The target is FMN reductase from Streptosporangiales.

Target sequence: MNIVTVVGNPRTGSRTLAAAVAATEAVAARLGQDCQRDVVDLSALGPVLLDTRAHAGLEVALELVRGAHLAVIASPTYKATYTGLLKAFLDRLPPGALAGRTALPVLVMGDPRHALAVEVHFRPLLLELGASVPTPGLALLESDLPGGPALAAWADLVVPQIPLGEEALR

Starting minibinder sequence: MKEELEKLSKESLYAYLKVAVRQYGVEVDNPDDIDGIDIDENLALFYKAYQLIKDNSVVEVIR

Modelled complex:
Amino acid sequence: MNIVTVVGNPRTGSRTLAAAVAATEAVAARLGQDCQRDVVDLSALGPVLLDTRAHAGLEVALELVRGAHLAVIASPTYKATYTGLLKAFLDRLPPGALAGRTALPVLVMGDPRHALAVEVHFRPLLLELGASVPTPGLALLESDLPGGPALAAWADLVVPQIPLGEEALR
Amino acid sequence: MKEELEKLSKESLYAYLKVAVRQYGVEVDNPDDIDGIDIDENLALFYKAYQLIKDNSVVEVIR
């Protein structure tokens, strides 16, 4: 089983990256099987995503996202939703690219008034790509990073909803 | 070579090879079934694909 973590923050070394990795680890710890984990950090891709030319690193990232059993997709909250950088990356995926896959949206917010943004904005995007999206999405305050009890409670709720290709393992 | 490839996920190795075949013209016996290629029996092929692409990659494996 493989988990891809996509991080839609335009800055390198971001707190969103740390939160996304922590969310991935919390999920992986609960899956009860070996998980390969890859991180796609979009911070280096901004100029490439505005360019129509082929870019090998972008194509590898898209292949990993398309092939993942599980995707943890994380963004800071910009203008009450995910970043334009993340949207530009996901726009490169073909229609239905996440069909048969599970996606876990993670929003990092500066203000608790945005707590529903993960449900109102991020979930519909992932559903449009064809993913199964367990409930609830993860909304984390920056002040609570790297996630603490809220992250653990969320992982307890969503992991049982993740379809395992190894149903025979039950 | 083997040590470098062991730091990468299996899925990353196949992703690198797929891009190398499609974008860099790397030849394989069955380009429609790259996922079927055994990594351990084809280390040189996977290393070639990785080397062609690594400086442009934004993918990191968490170990």

All structures and binding outcomes here are computed predictions, and none is measured in an assay.

Problem: The starting binder is the first template, the design to beat. Its loop residue Asn56 only grazes target His55 and Gly57. Does changing asparagine 56 to tyrosine make predicted binding stronger or weaker?

Solution: Neither; it is about equal, and the template stays. Tyr56 rests against target Ala56, but this contact alone seems to add little.

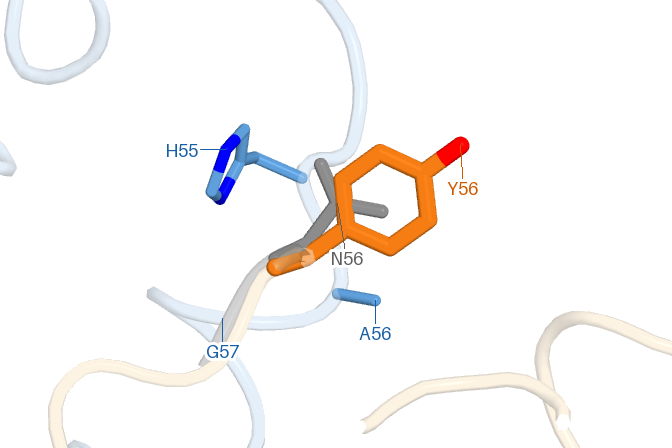
Asparagine 56 to tyrosine, with the old side chain gray, the new one orange, and target His55, Ala56 and Gly57 blue. Only one of the repeated predictions is pictured each time, with dashes for its possible hydrogen bonds; the text goes by what most predictions agree on, which may be fewer bonds.

Problem: Gln23, in the binder's second helix, brushes target Ala54 and Glu59. Does glutamine 23 to lysine help or harm modelled binding?

Solution: Neither, really, so Gln23 remains. Lys23 forms a salt bridge with target Glu59, whose benefit may be offset by the cost of drawing both charges away from water.

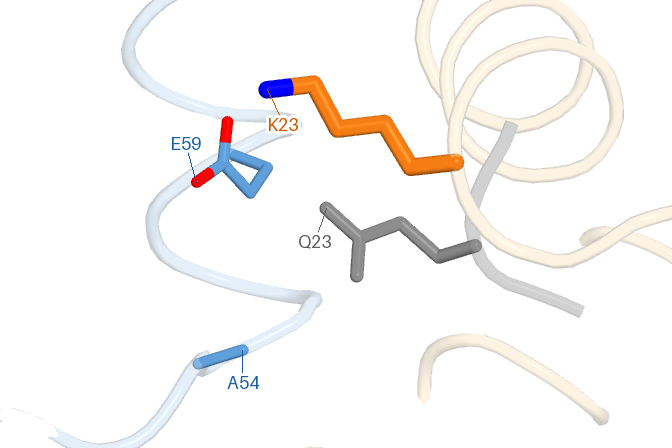
Glutamine 23 to lysine, with target Ala54 and Glu59.

Problem: Binder Lys18, in the same helix, lies against target Glu63. Is lysine 18 to glutamine predicted to be affinity-enhancing, affinity-reducing or affinity-neutral?

Solution: Affinity-reducing, and the template keeps Lys18. The design has no reliable placement on the target, so its contacts are unknown. Losing a positive charge beside a glutamate is a plausible cause.

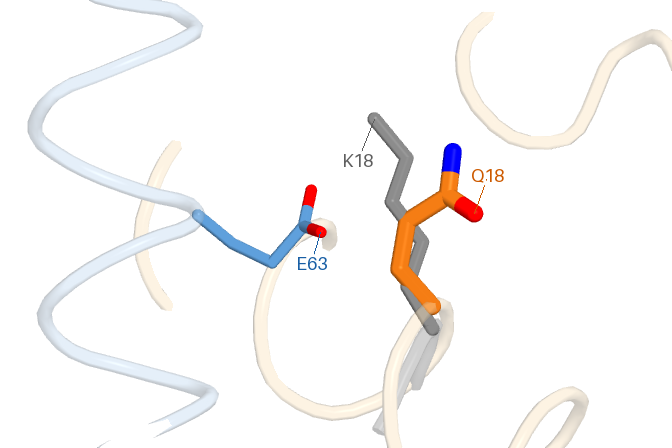
Lysine 18 to glutamine, with target Glu63.

Problem: Binder loop residue Ser9 touches Gln36 and hydrogen-bonds to Asp38, both on a target strand. With serine 9 to aspartate, is computed binding stronger or weaker?

Solution: Much weaker, and the substitution is dropped. The bound arrangement is uncertain, but aspartate probably replaces a hydrogen-bond donor with a charge that target Asp38 repels.

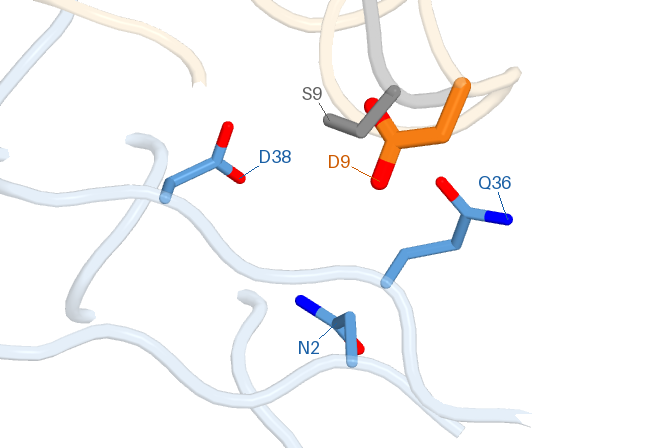
Serine 9 to aspartate, with target Asn2, Gln36 and Asp38.

Problem: Val61, in the binder's C-terminal loop, scarcely reaches target Arg37 and Asp38. Is valine 61 to aspartate expected to help or harm binding?

Solution: Neither, really; the template is unchanged. Asp61 makes no lasting target contact, although binder Glu11 now touches target Gln36. The side chain at position 61 appears to matter little.

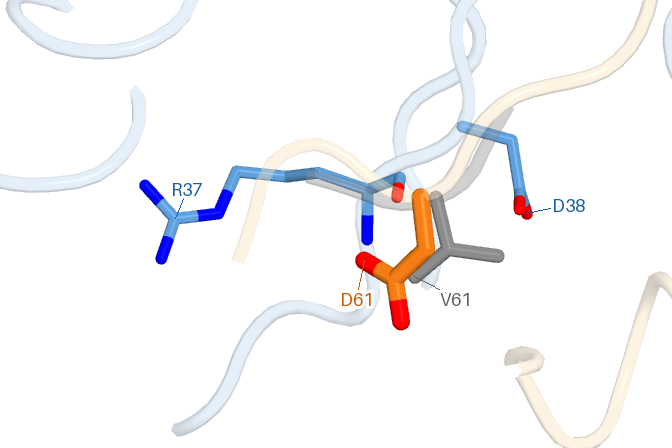
Valine 61 to aspartate, with target Arg37 and Asp38.

Problem: Binder Ala15, in the second helix, sits against target Glu63, while binder Val61 skims target Arg37 and Asp38. Together, do alanine 15 to lysine and valine 61 to asparagine enhance, reduce or preserve predicted affinity?

Solution: They reduce it greatly, and neither is kept. No dependable pose emerges. Since position 61 tolerates aspartate, crowding by the long Lys15 is the likelier cause, but this design does not separate the substitutions.

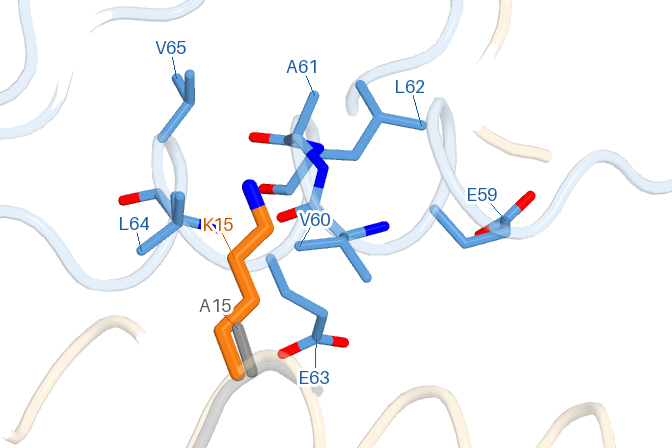
Alanine 15 to lysine, laid onto the template's pose, with target residues Glu59 through Val65.

Problem: Binder Asn56 still sits at the fringe of target His55 and Gly57. Which word fits predicted binding after asparagine 56 to isoleucine: stronger or weaker?

Solution: Stronger, by a large margin, and this design becomes the template. Ile56 packs against both target His55 and Ala56, whereas tyrosine engages only Ala56. A compact, branched hydrophobic group probably fits this junction of loop and helix better than a broad ring.

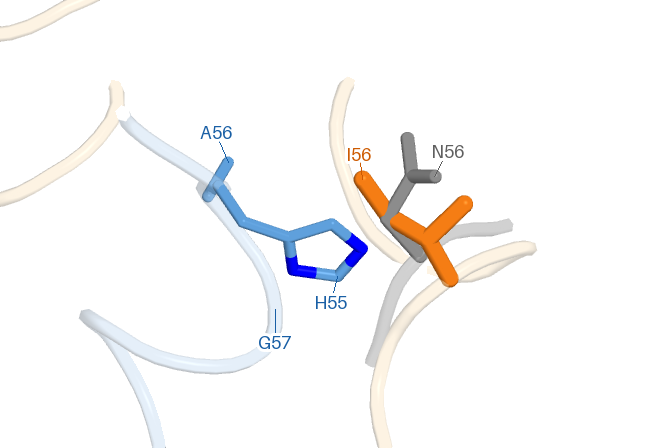
Asparagine 56 to isoleucine, with target His55, Ala56 and Gly57.

Problem: Binder Ser9 contacts target Gln36 and hydrogen-bonds to Asp38, and binder loop residue Glu60 pairs its backbone with that of target Val39. Do serine 9 to threonine and glutamate 60 to lysine together help or harm modelled binding?

Solution: They help, and both enter the template. Thr9 retains serine's contacts and adds packing against target Asp38, while Lys60 retains the backbone hydrogen bond. The extra methyl group may improve the fit, and lysine may suit this acidic strand, but neither can be credited alone.

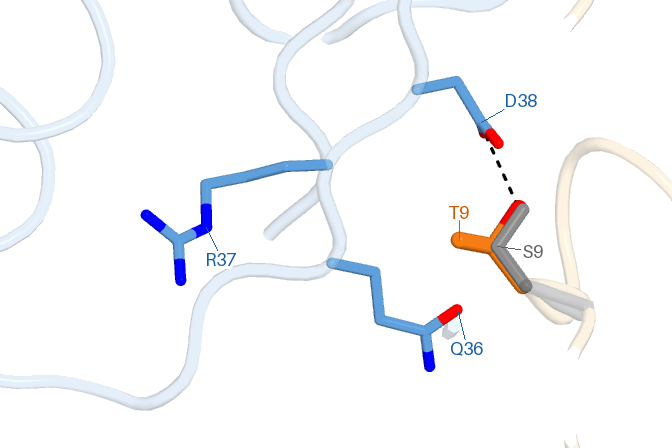
Serine 9 to threonine, with target Gln36, Arg37 and Asp38.

Problem: Binder Tyr14, in the second helix, has no persistent contact with the target. Is tyrosine 14 to glutamate computed to be affinity-enhancing, affinity-reducing or affinity-neutral?

Solution: Strongly affinity-reducing, so Tyr14 stays. Glu14 has no steady partner on the target either, but contacts vanish elsewhere: binder Lys10 loses its backbone hydrogen bond to target Gln36, binder Ser12 its packing with target Leu64, and binder Arg22 its salt bridge with target Glu59. The tyrosine may hold the helix in position from within the binder.

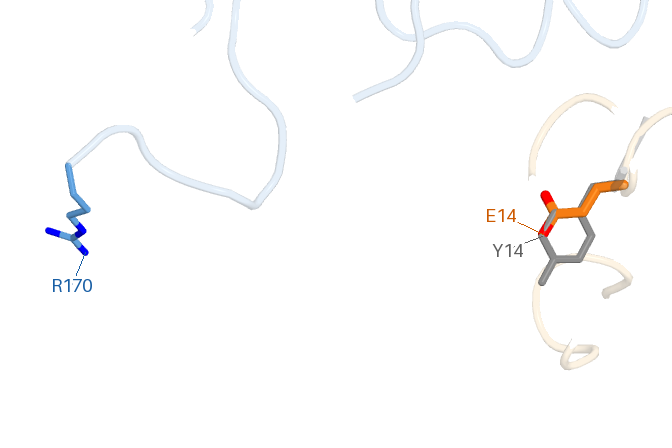
Tyrosine 14 to glutamate, with target Arg170.

Problem: Binder Thr9 nestles against target Gln36 and Asp38, hydrogen-bonding to the latter. Does threonine 9 to tryptophan give stronger or weaker predicted binding?

Solution: Far weaker, and the template keeps Thr9. The design cannot be placed with confidence. Considered alongside aspartate, this suggests that the site suits a small side chain bearing a hydroxyl.

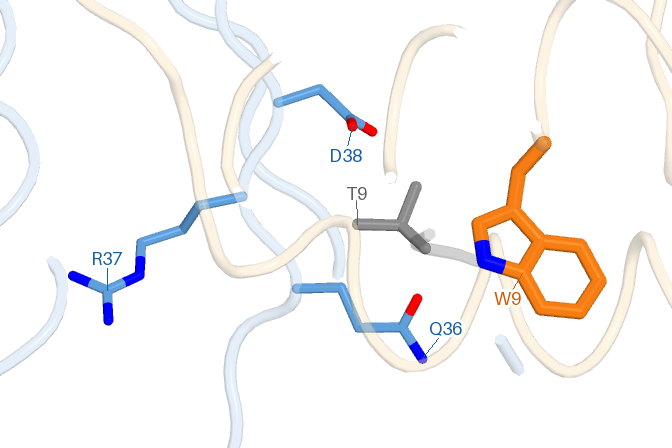
Threonine 9 to tryptophan, laid onto the template's pose, with target Gln36, Arg37 and Asp38.

Problem: Binder Lys10, at the start of the second helix, makes a backbone hydrogen bond to target Gln36. Does lysine 10 to leucine help or harm computed binding?

Solution: It harms it severely and is discarded. No trustworthy pose results. The known contact does not explain the loss, since leucine offers the same backbone groups.

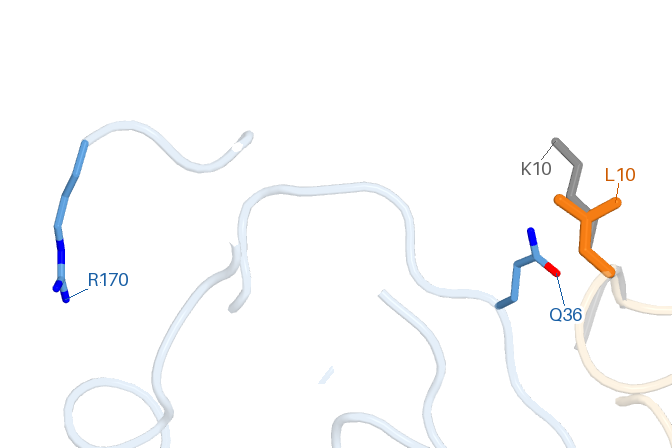
Lysine 10 to leucine, with target Gln36 and Arg170.

Problem: In the current template, binder Ala15 lies against target Leu64. How would you categorise the predicted effect of alanine 15 to arginine on affinity: enhancing, reducing or neutral?

Solution: Sharply reducing, so Ala15 is retained. As with the design containing Lys15, the binding geometry is unresolved. The binder and target helices probably approach too closely here to admit a long, charged side chain.

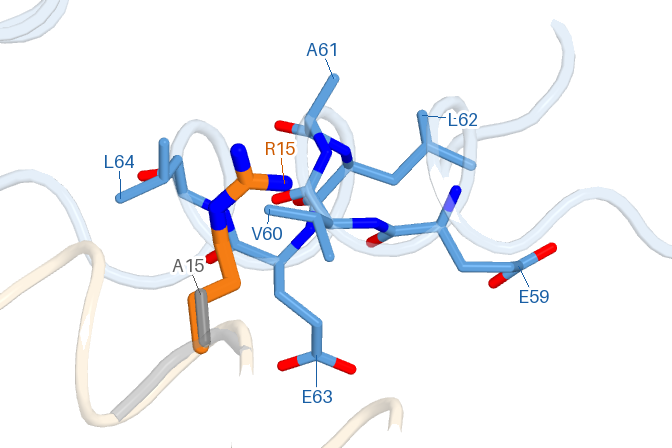
Alanine 15 to arginine, laid onto the template's pose, with target residues Glu59 through Leu64.

Problem: Binder Gln23 now makes only glancing contact with target Ala54, His55, Ala56 and Glu59. Is modelled binding stronger or weaker with glutamine 23 to leucine?

Solution: Stronger, and Leu23 joins the template. It settles against target Ala54, Ala56 and Glu59. The alanine methyl groups and the glutamate's carbon stem seem to reward nonpolar packing more than the salt bridge that lysine offers.

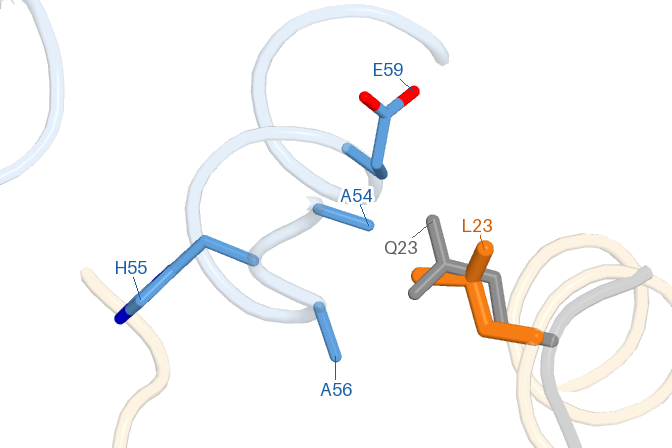
Glutamine 23 to leucine, with target Ala54, His55, Ala56 and Glu59.

Problem: Binder loop residue Val58 shares a backbone hydrogen bond with target Asp41 and leans on target Leu45. Is valine 58 to tryptophan predicted to help or harm binding?

Solution: It harms it greatly, and Val58 stays. Trp58 reaches target Ala44, Leu45, His55 and Gly57, and binder Ser12 gains a hydrogen bond to target Asp38. However, the backbone bond to Asp41 disappears, as does binder Ile56's contact with target His55. The bulky ring probably pries the loop out of position despite touching more of the target.

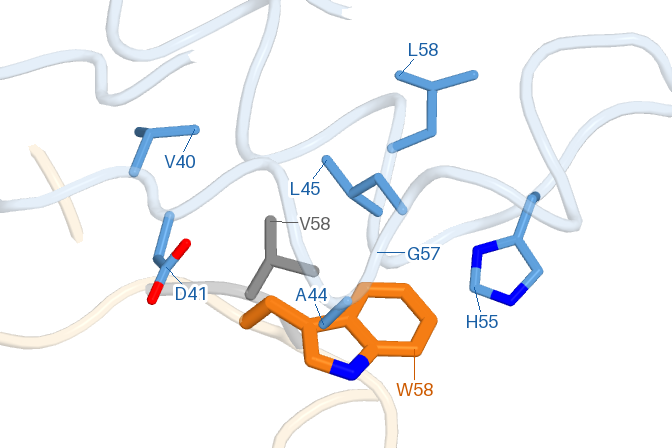
Valine 58 to tryptophan, with target residues including Asp41, Ala44, Leu45, His55 and Gly57.

Problem: Binder Leu23 covers target Ala54, Ala56 and Glu59. Is leucine 23 to aspartate expected to be affinity-enhancing, affinity-reducing or affinity-neutral?

Solution: Affinity-reducing by a wide margin; the template keeps Leu23. Asp23 gives up the packing and puts a negative charge near target Glu59. Lost nonpolar contact and repulsion probably both contribute.

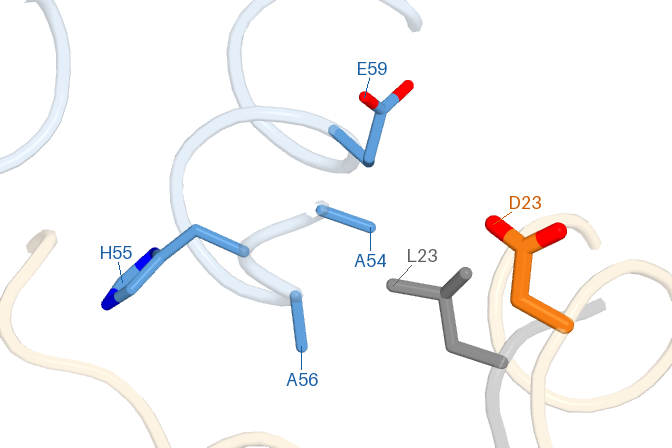
Leucine 23 to aspartate, with target Ala54, His55, Ala56 and Glu59.

Problem: Binder Ser12, in the second helix, touches target Leu64. Does serine 12 to histidine leave computed binding stronger or weaker?

Solution: Much weaker, so Ser12 remains. His12 still touches target Leu64 and hydrogen-bonds to target Asp38, while binder Val59 gains contact with target Ala61. These contacts do not account for the drop, though the ring may strain a tight space.

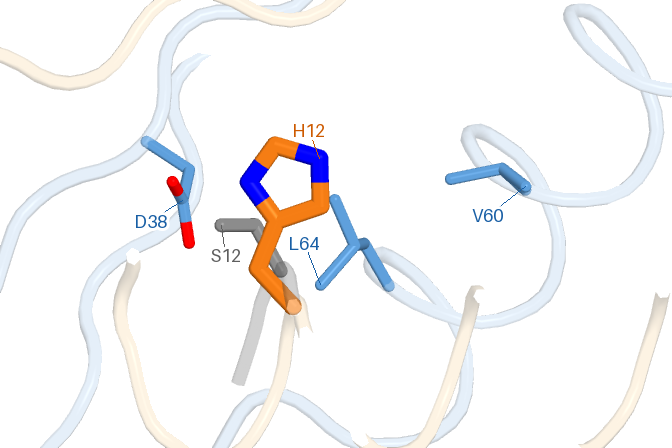
Serine 12 to histidine, with target Asp38, Val60 and Leu64.

Problem: Ile53, in the binder's third helix, presses against target Ala56 and Val60. Does isoleucine 53 to methionine help or harm predicted binding?

Solution: It harms it substantially and is not kept. Met53 reaches target Ala56 but not Val60, and binder Ile56 loses contact with target His55. Isoleucine's branched shape apparently supports this cluster in a way that flexible methionine cannot.

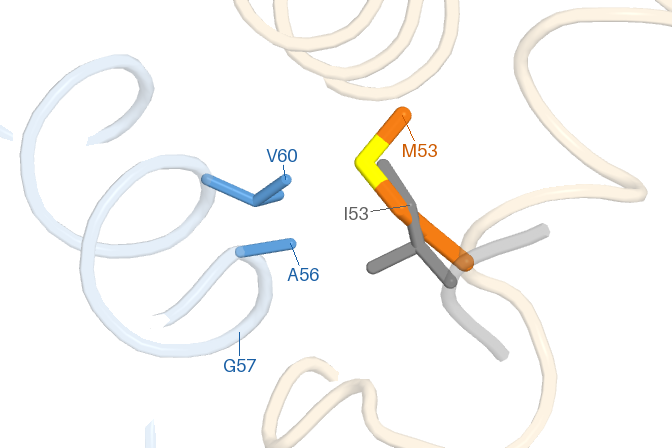
Isoleucine 53 to methionine, with target Ala56, Gly57 and Val60.

Problem: Binder Glu11, in the second helix, contacts target Asn2 and Gln36 and lies near the like charge of target Asp38. Is glutamate 11 to glutamine modelled as affinity-enhancing, affinity-reducing or affinity-neutral?

Solution: Affinity-neutral, and the template stands. Gln11 removes the like-charge pairing and keeps contact with target Asn2 but not Gln36. Binder Lys10 now packs against target Gln36, and binder Ile62 against target Thr24. The gains and losses may simply cancel.

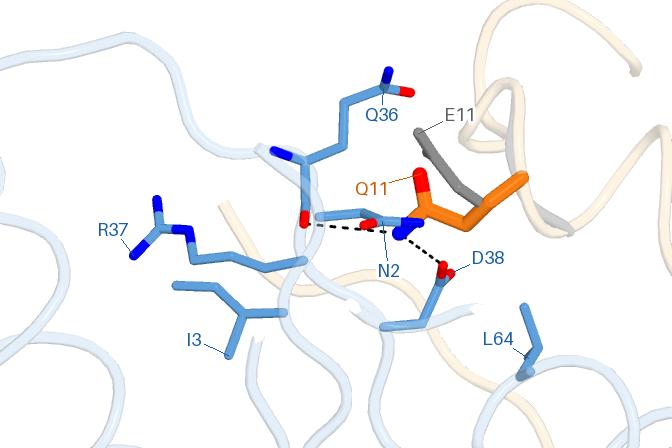
Glutamate 11 to glutamine, with target residues including Asn2, Gln36 and Asp38.

The best design overall carries serine 9 to threonine, glutamine 23 to leucine, asparagine 56 to isoleucine and glutamate 60 to lysine. It is predicted to bind far better than the starting binder, and its interface is modelled with confidence.

Final sequence: MKEELEKLTKESLYAYLKVAVRLYGVEVDNPDDIDGIDIDENLALFYKAYQLIKDISVVKVIR

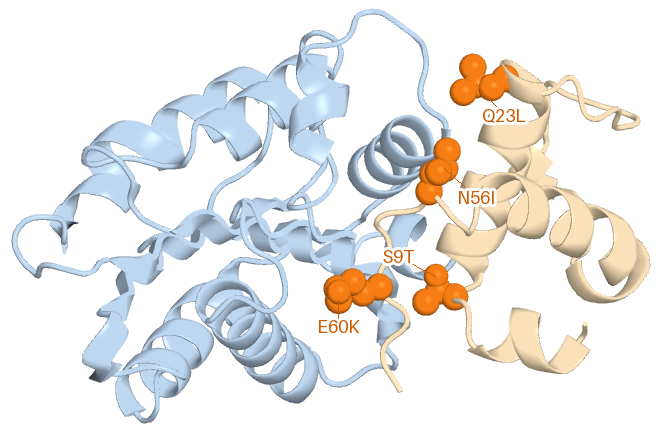
The whole final complex, with the target pale blue, the binder pale orange and the side chains that differ from the start as orange spheres.

Against this target, the predictions favor nonpolar cover for the patch around target Ala56 and Val60, supplied by binder Tyr16, Val19, Leu23, Tyr24, Ile53 and Ile56. Branched aliphatic side chains do best among those tried at positions 23, 53 and 56. Along the same target helix, the favored binder keeps Ser12 and Ala15 small against target Leu64, and offers positive Lys18 and Arg22 to the acidic edge formed by target Glu59 and Glu63.

At the target strand, the predictions favor a small hydroxyl-bearing residue at binder position 9 beside target Asp38, and backbone pairing of binder Val58 and Lys60 with target Asp41 and Val39. They also favor retaining binder Lys10 and Tyr14, whose value is not evident from their direct contacts. They disfavor negative charge at binder positions 9, 14 and 23, and bulky side chains at 9, 12, 15 and 58, even where the larger residue adds contacts.